The target is the Co2+/Mg2+ efflux protein ApaG from a Planctomycetota bacterium.

Target sequence: MQERRPQTGHSDVVTEGIRVRVGAQYLPDQSDPDAGRFCFVYRVVISNEGDRWAQLCSRHWIIRDADNEVEEVHGAGVVGFQPALNPGESFDYVSGCPLRTSWGTMEGWFEMVREDGSRFRARIGRFFLAPTTAPISSVQP

Starting antibody Fv, numbered sequentially along VH and along VL: VH: EVQLLESGGGLVQPGGSLRLSCAASGLTFSDHEFTWVRQAPGKGLEWVSGIRINASFIYYADSVKGRFTISRDNSKNTLYLQMNSLRAEDTAVYYCAKGNFGNFFFDYWGQGTLVTVSS VL: DIQMTQSPSSLSASVGDRVTITCRSSQGIYLLVAWYQQKPEKAPQSLIYAASNLQSGVPSRFSGSGSGTDFTLTISNLQPEDFATYYCQQALVWFATFGGGTKVEIK

Modelled complex:
């Protein structure tokens, strides 16, 4: 059963035993709104709450700004890792996302593989990139 | 193998214009973001401009805003930098570099093309 | 902007030495630092990304460490081909900022 999403604009979704928690934080000192530059960081925590091994192979991001401009990003791994997770293990990372508007959303999936070579998409629930007081340190296992 | 090849550099007078090109091969060009980084003679690396997978997401260093325009043509696997109103301080080797699937690490670099701005 | 302060600006060392280059960011950048090697008259090449990950083909004598604001590049068992300038780069935001460089000279 999926846990209730916090009011912070974060996401928390479980797919086939893989739990993905994500949230974003605005970086005012690195942004220049007059130039259309809005910088965010996001923290991802990926946890294997199932009973079988899984490895992250690739990521797919759908990034949407307030004007409905969409960017899709596909890539191997996450920040140079393809974490392999036994039951009970987790992996976390932080990365940046620039926007042309003061807010937007991110969502997508991780392509996961099981020991037998079968694949599935661990869903990344939609989360908000917005000026907020909630720090990304609150995204916890 | 991924290869990036810059061209279009040369000698130009102050106030002039040049258009740099970066031809890419060994990758699916439309899947990647790209950037221009320059290096003045004997100096360090300076980021100039970047373009995301969605070509409407473009950014410039303050030193070049309003004078330089980055663009991409996915059908030709080519990145461009249009440089207008050139100044002596724009003299540098200009490199194109590939981002790593939305990360801001530059995993492949071209060999560079020299731009010299002098009277 | 995030400033990257690199030290030393130059160093001389002998083949076989262990050398350490440091980089400090003006704010926390988590693990989001990269290191590049530039040999004379050549383009930069990626060495390390995300603080400690070696790029494919980079010899294991190179290593990176650090998080937050303080980062290190270490070359163990320095070789003649390691004569180059090394740059750190913040990767927290995509308008990259590079350190001033460290020139490594072999005695």
């Amino acid at each position: 059963m999926q846990e209730r999403r916090p009011q912070t604009g974060h996401s928390d979704v479980v797919t086939e035993g893989i739990r993905v928690r994500v949230g974003a934080q605005y970086l005012p000192d690195q942004s220049d709104p007059d130039a259309g530059r809005f910088c965010f960081v996001y923290r991802v925590v990926i946890s294997n709450e199932g009973d079988r091994w899984a490895q992250l192979c690739s990521r797919h991001w759908i990034i949407r700004d307030a004007d409905n401009e969409v960017e899709e990003v596909h890539g191997a791994g996450v920040v140079g890792f393809q974490p392999a997770l036994n039951p009970g293990e987790s992996f976390d990372y932080v990365s940046g996302c620039p926007l042309r508007t003061s807010w937007g959303t991110m969502e997508g999936w991780f392509e996961m593989v099981r020991e037998d070579g079968s694949r599935f998409r661990a869903r990344i629930g939609r989360f908000f990139l917005a000026p907020t007081t909630a720090p990304i340190s609150s995204v916890q296992p | 193998e991924v290869q990036l090849l810059e061209s279009g550099g040369g000698l130009v007078q102050p106030g002039g214009s040049l258009r740099l090109s970066c031809a890419a091969s060994g990758l699916t060009f439309s899947d990647h973001e790209f950037t221009w980084v320059r290096q003045a003679p004997g100096k360090g690396l300076e980021w100039v401009s970047g373009i995301r997978i969605n070509a409407s997401f473009i950014y410039y260093a303050d030193s070049v805003k309003g004078r330089f325009t980055i663009s991409r043509d996915n059908s030709k696997n080519t990145l461009y930098l249009q440089m207008n109103s050139l100044r002596a301080e724009d003299t540098a080797v200009y490199y194109c570099a590939k981002g790593n699937f939305g990360n801001f690490f530059f995993d492949y670099w071209g060999q560079g093309t020299l731009v010299t701005v002098s009277s | 902007d995030i400033q990257m302060t690199q030290s030393p600006s130059s160093l001389s060392a002998s083949v076989g030495d262990r050398v350490t280059i440091t980089c400090r960011s003006s704010q926390g950048i988590y693990l989001l630092v990269a290191w590049y090697q530039q040999k004379p008259e050549k383009a930069p090449q990626s060495l390390i990304y995300a603080a400690s990950n070696l790029q494919s083909g980079v010899p294991s004598r190179f290593s990176g460490s650090g998080s937050g604001t303080d980062f290190t590049l270490t070359i163990s068992n320095l070789q003649p081909e390691d004569f180059a300038t090394y740059y750190c780069q913040q990767a927290l935001v995509w308008f990259a900022t590079f350190g001033g460089g460290t020139k490594v000279e072999i005695k």

The structures are computed rather than measured, so every effect on binding should be read as a prediction.

## Candidate 1

The starting design is the first template. VL p.Tyr30Phe removes the hydroxyl from a CDR-L1 ring that rests against target Val94 and Ile136. So, compared with the template, the variant is predicted to bind much more weakly.

Phenylalanine keeps these contacts, while VH Phe104 loses target Pro98. The hydroxyl may matter, but the contacts do not show why. The template stays.

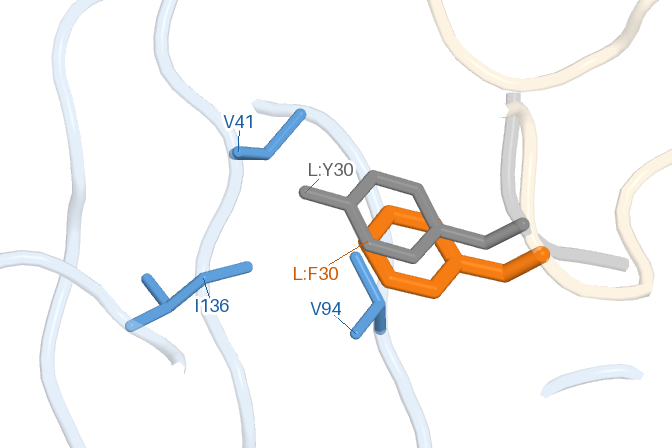
VL p.Tyr30Phe, with the old side chain gray, the new one orange, and target Val41, Val94 and Ile136 blue. Throughout, dashed lines are the polar contacts of just the one model drawn; the discussion ignores those that don't recur across predictions.

## Candidate 2

VH p.Gly102Val alters a CDR-H3 residue that grazes target Arg59 and Val73, and VL p.Tyr30Trp enlarges the ring against target Val94 and Ile136. Binding-wise, the variant is predicted to be greatly impaired.

VH Val102 packs against target Val73, and VL Trp30 retains the tyrosine's partners. The contacts leave the decline unexplained, and both substitutions are dropped.

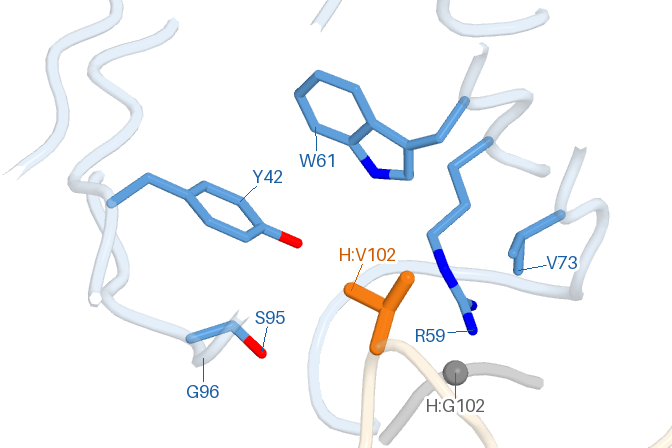
VH p.Gly102Val beside target Arg59, Trp61 and Val73.

## Candidate 3

VL p.Leu32Val shortens a CDR-L1 residue at the edge of target Val94 and Ser95. VL p.Phe95Tyr modifies a CDR-L3 ring lying against target Gln30 and Arg37. The predicted effect on affinity is detrimental.

VL Val32 packs on target Val94, and VL Tyr95 trades its packing for a hydrogen bond to target Gln30. VH Arg52 and Ile53 also loosen their hold on target Glu71, which may outweigh the gains. The template stands.

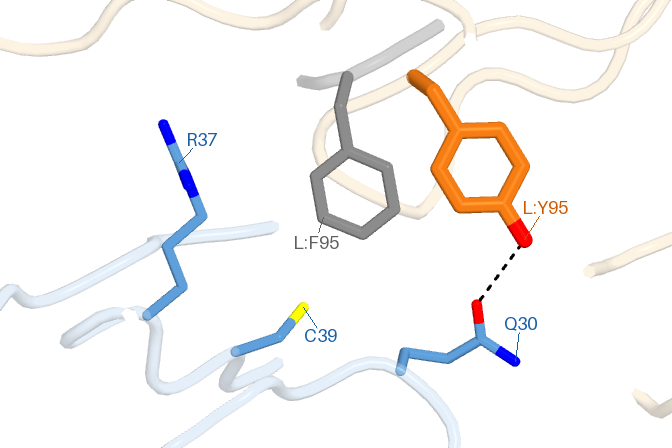
VL p.Phe95Tyr with target Gln30, Arg37 and Cys39.

## Candidate 4

VH p.Ile53Val trims a CDR-H2 residue that packs on target Glu71 and hydrogen-bonds to it through the backbone. VL p.Tyr30Ser removes the ring against target Val94 and Ile136. In this mutant, predicted target binding is sharply diminished.

VH Val53 has no stable contact, and VL Ser30 keeps only target Val94. Lost packing at either site could be responsible, and neither substitution is kept.

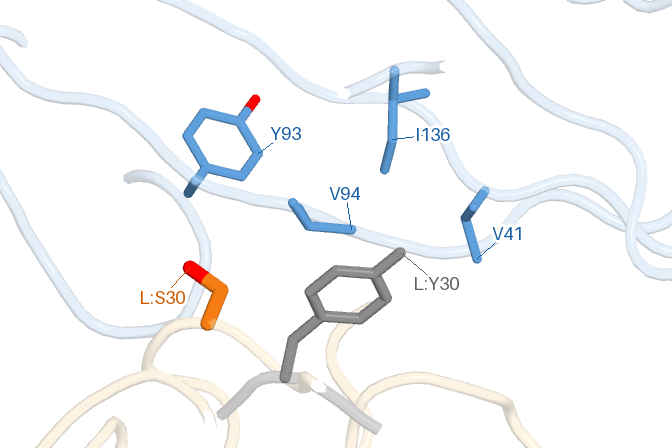
VL p.Tyr30Ser near target Val94 and Ile136.

## Candidate 5

VL p.Tyr30Val and VL p.Phe95Leu make aliphatic residues of the rings that meet target Val94 and Ile136, and Gln30 and Arg37, respectively. Predicted affinity shows a steep decline from the template.

The model cannot place this variant reliably, so its contacts are unknown. Smaller side chains may cover these surfaces poorly. The template is retained.

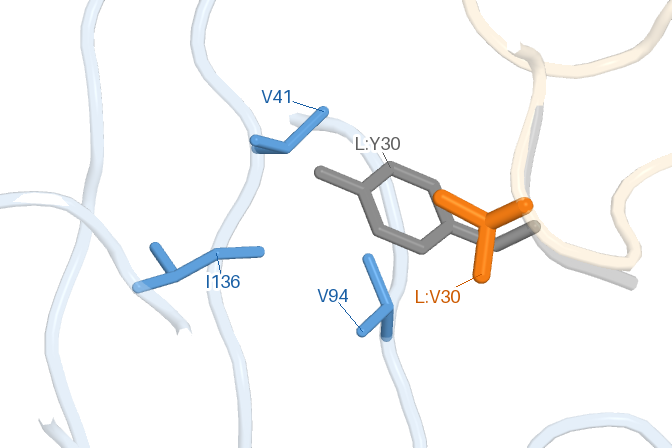
VL p.Tyr30Val, overlaid on the earlier design's pose, with target Val41, Val94 and Ile136.

## Candidate 6

VH p.Phe104Trp enlarges a CDR-H3 ring on target Gly96 and Pro98. VL p.Ala50Tyr replaces a CDR-L2 methyl group that just reaches target Val79. So, against the template, the variant is predicted to bind more tightly.

VL Tyr50 packs against target Val79, Phe81 and Tyr93 and hydrogen-bonds to the backbone of Val94. VH Trp104 makes no lasting contact in this model. Covering a hydrophobic patch with tyrosine is a plausible explanation, although neither substitution is tested alone. Both enter the template.

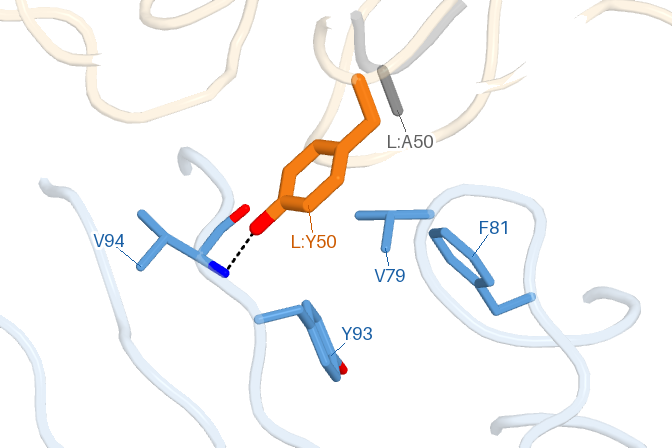
VL p.Ala50Tyr among target Val79, Phe81, Tyr93 and Val94.

## Candidate 7

VL p.Phe95Trp expands a ring that, in the current template, packs on target Arg37. Binding-wise, the variant is predicted to be improved.

The indole keeps that contact and also reaches target Cys39, so its broader face probably covers more of this strand. The variant becomes the template.

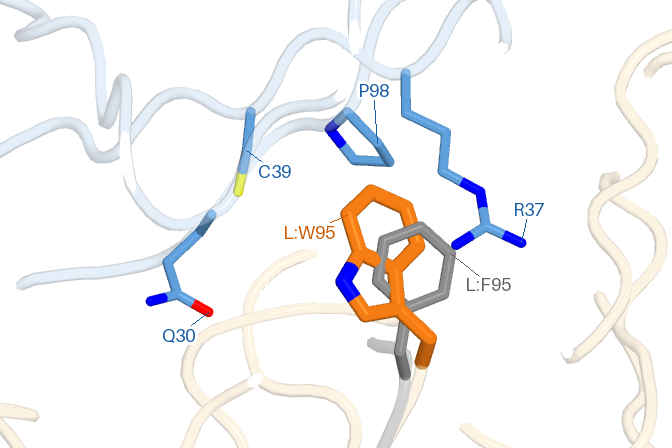
VL p.Phe95Trp alongside target Arg37 and Cys39.

## Candidate 8

VL p.Leu92Phe puts a ring in place of a CDR-L3 leucine that touches target Leu27 and Val41. The expected effect on affinity is detrimental.

Phenylalanine has the same partners, but VL Tyr30 loses target Val41. The bulkier ring may crowd its neighbor, so this hydrophobic spot seems better suited to leucine, which stays.

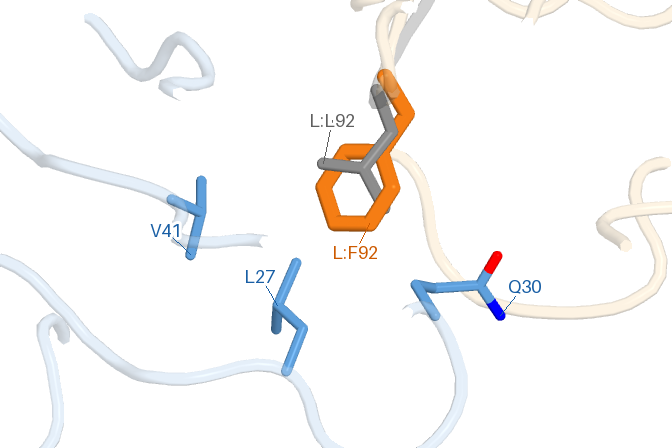
VL p.Leu92Phe with target Leu27, Gln30 and Val41.

## Candidate 9

VH p.Asn54Thr changes a CDR-H2 residue that packs on target Glu71 and bonds to it through the backbone. VH p.Gly102Glu adds an acidic side chain where only the backbone hydrogen-bonds, to target Ser95 and Gly96. In this mutant, predicted target binding is enhanced.

VH Thr54 adds a side-chain hydrogen bond to target Glu71. VH Glu102 forms a salt bridge with target Arg59 and hydrogen-bonds to Tyr42, Trp61 and Tyr93, while VH Phe101 gains target Trp61 and Met106. A carboxylate suits a pocket lined with donors and a positive charge, though the threonine may also contribute. Both are carried forward.

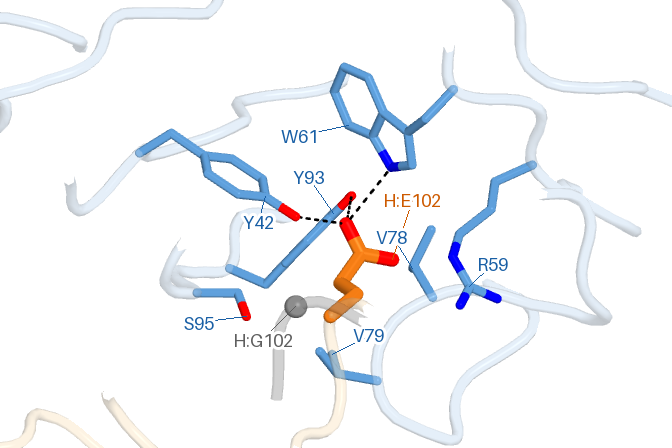
VH p.Gly102Glu amid target Tyr42, Arg59, Trp61 and Tyr93.

## Candidate 10

VH p.Thr54Asn reverses the recent substitution at target Glu71. VH p.Phe57Gln replaces a CDR-H2 ring lying across target Pro98, Leu99 and Arg100. Predicted affinity declines from that of the template.

VH Asn54 now only brushes target Val70 and Glu71, and VH Gln57 keeps just target Arg100. The lost hydrogen bonds and lost hydrophobic packing could each matter. The template is unchanged.

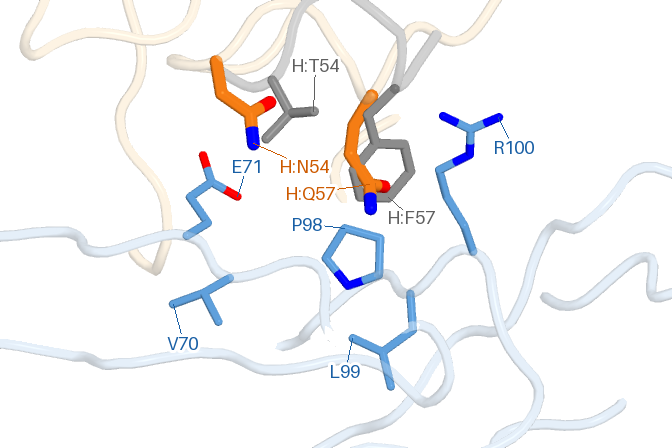
VH p.Phe57Gln and VH p.Thr54Asn with target Glu71, Pro98, Leu99 and Arg100.

## Candidate 11

VH p.Ser56Arg replaces a CDR-H2 serine hydrogen-bonded to target Arg100. VL p.Tyr50Ile replaces the ring that covers target Val79 and Phe81 and bonds to the Val94 backbone. So, relative to the template, the variant is predicted to bind far more weakly.

VH Arg56 gains a salt bridge with target Glu69 but keeps only the backbone bond to Arg100. VL Ile50 scarcely reaches its patch. The new charge pair apparently cannot offset these losses, and both substitutions are discarded.

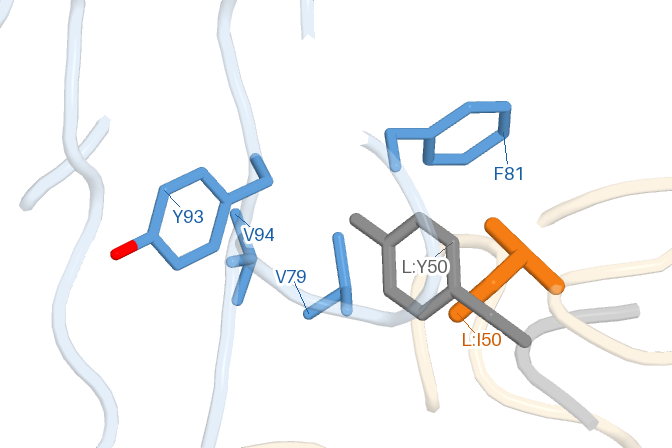
VL p.Tyr50Ile near target Val79, Phe81 and Val94.

## Candidate 12

VH p.Arg52His alters the CDR-H2 residue salt-bridged to target Glu71. VH p.Tyr59Asp removes a ring that packs on target Arg37 and hydrogen-bonds to the backbones of Gly36 and Leu99. Binding-wise, the variant is predicted to be severely impaired.

VH His52 offers target Glu71 a hydrogen bond in place of the salt bridge. VH Asp59 pairs with target Arg37 but gives up the backbone bonds. These shorter side chains probably anchor the loop less well, and the template stays.

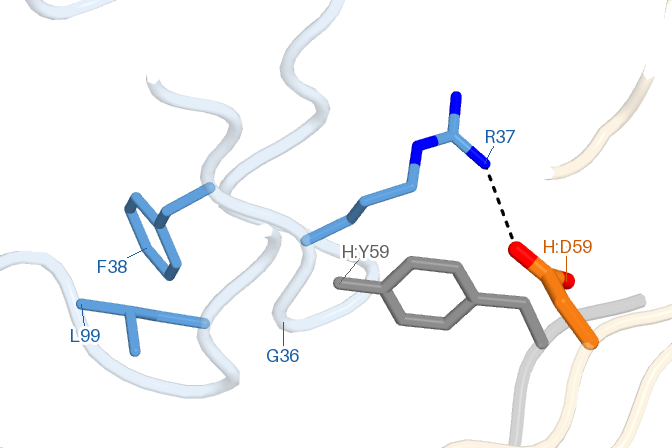
VH p.Tyr59Asp with target Gly36, Arg37 and Leu99.

## Candidate 13

VH p.Arg52Lys swaps the positive group facing target Glu71, and VH p.Ser56Pro replaces the serine bonded to target Arg100. The predicted effect on affinity is strongly detrimental.

VH Lys52 preserves the salt bridge, but VH Pro56 loses the bonds to target Arg100, and VH Thr54 lets go of target Glu71. Proline lacks a hydroxyl and may distort the loop, though lysine could share responsibility. Neither is adopted.

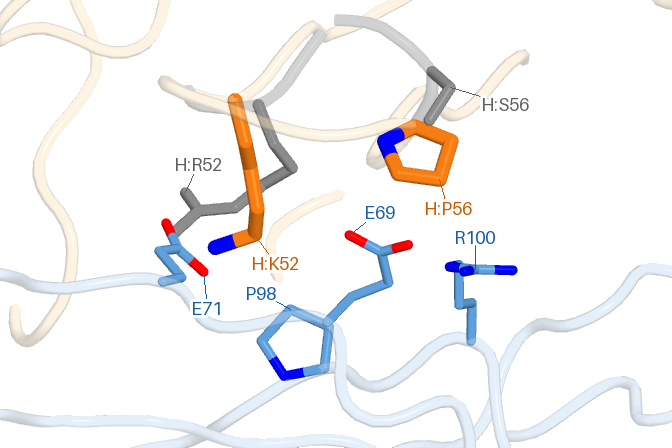
VH p.Arg52Lys and VH p.Ser56Pro with target Glu69, Glu71, Pro98 and Arg100.

## Candidate 14

VH p.Glu102Leu removes the carboxylate that engages target Tyr42, Arg59, Trp61 and Tyr93. In this mutant, predicted target binding is diminished.

Leucine packs on target Trp61, Ile63 and Cys97, but the salt bridge and side-chain hydrogen bonds disappear. VH Phe101 also loses target Trp61, Cys97 and Met106. This lone substitution suggests that the pocket rewards polar complementarity over hydrophobic bulk. Glutamate is retained.

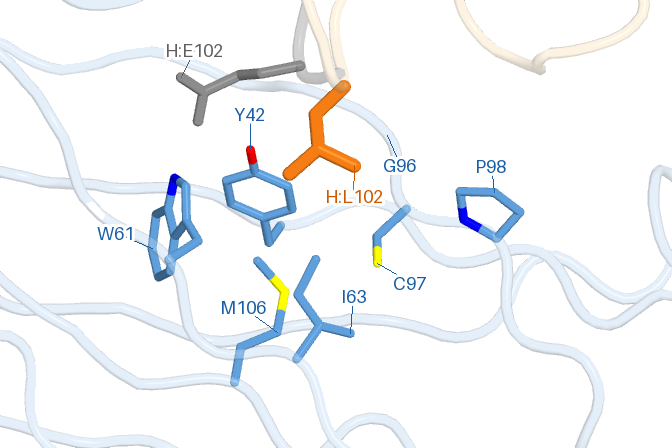
VH p.Glu102Leu among target Tyr42, Trp61, Ile63 and Cys97.

## What the target asks of a binder

The best design overall is candidate 9, predicted to bind far better than the start. It carries VH p.Asn54Thr, p.Gly102Glu and p.Phe104Trp, with VL p.Ala50Tyr and p.Phe95Trp.

Final sequence: VH: EVQLLESGGGLVQPGGSLRLSCAASGLTFSDHEFTWVRQAPGKGLEWVSGIRITASFIYYADSVKGRFTISRDNSKNTLYLQMNSLRAEDTAVYYCAKGNFENWFFDYWGQGTLVTVSS VL: DIQMTQSPSSLSASVGDRVTITCRSSQGIYLLVAWYQQKPEKAPQSLIYYASNLQSGVPSRFSGSGSGTDFTLTISNLQPEDFATYYCQQALVWWATFGGGTKVEIK

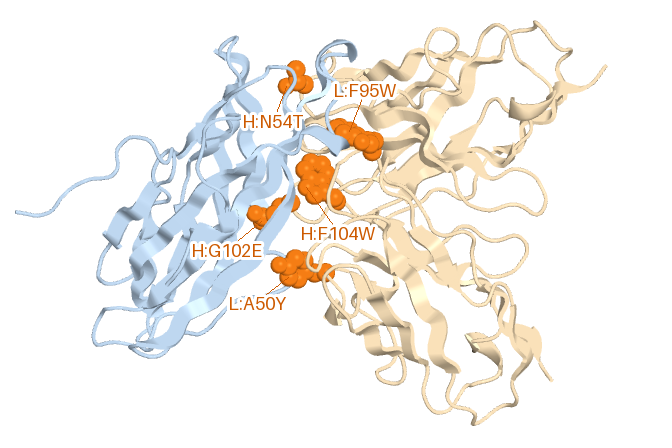
The final complex, with the target pale blue, the binder pale orange, and side chains that differ from the start as orange spheres.

In CDR-H3, the predictions favor glutamate at VH 102 for the pocket around target Arg59. It is flanked by aromatics: VH Phe101 against target Trp61 and Met106, and VH Trp104, which in the final model settles on target Gly96 and Pro98.

In CDR-H2, they favor keeping VH Arg52 and Thr54 for target Glu71, VH Ser56 for target Arg100, and rings at VH 57 and 59 along target Pro98, Leu99 and Arg37. These preferences rest on paired substitutions and are less certain individually.

In VL, they favor tyrosine at 30 against target Val94 and Ile136, tyrosine at 50 over target Val79 and Phe81, leucine at 92 beside target Val41, and tryptophan at 95 reaching target Cys39.

They argue against replacing VL Tyr30, even with another aromatic, enlarging VL Leu92 to phenylalanine, putting leucine at VH 102, or accepting a new salt bridge at the cost of established packing and hydrogen bonds.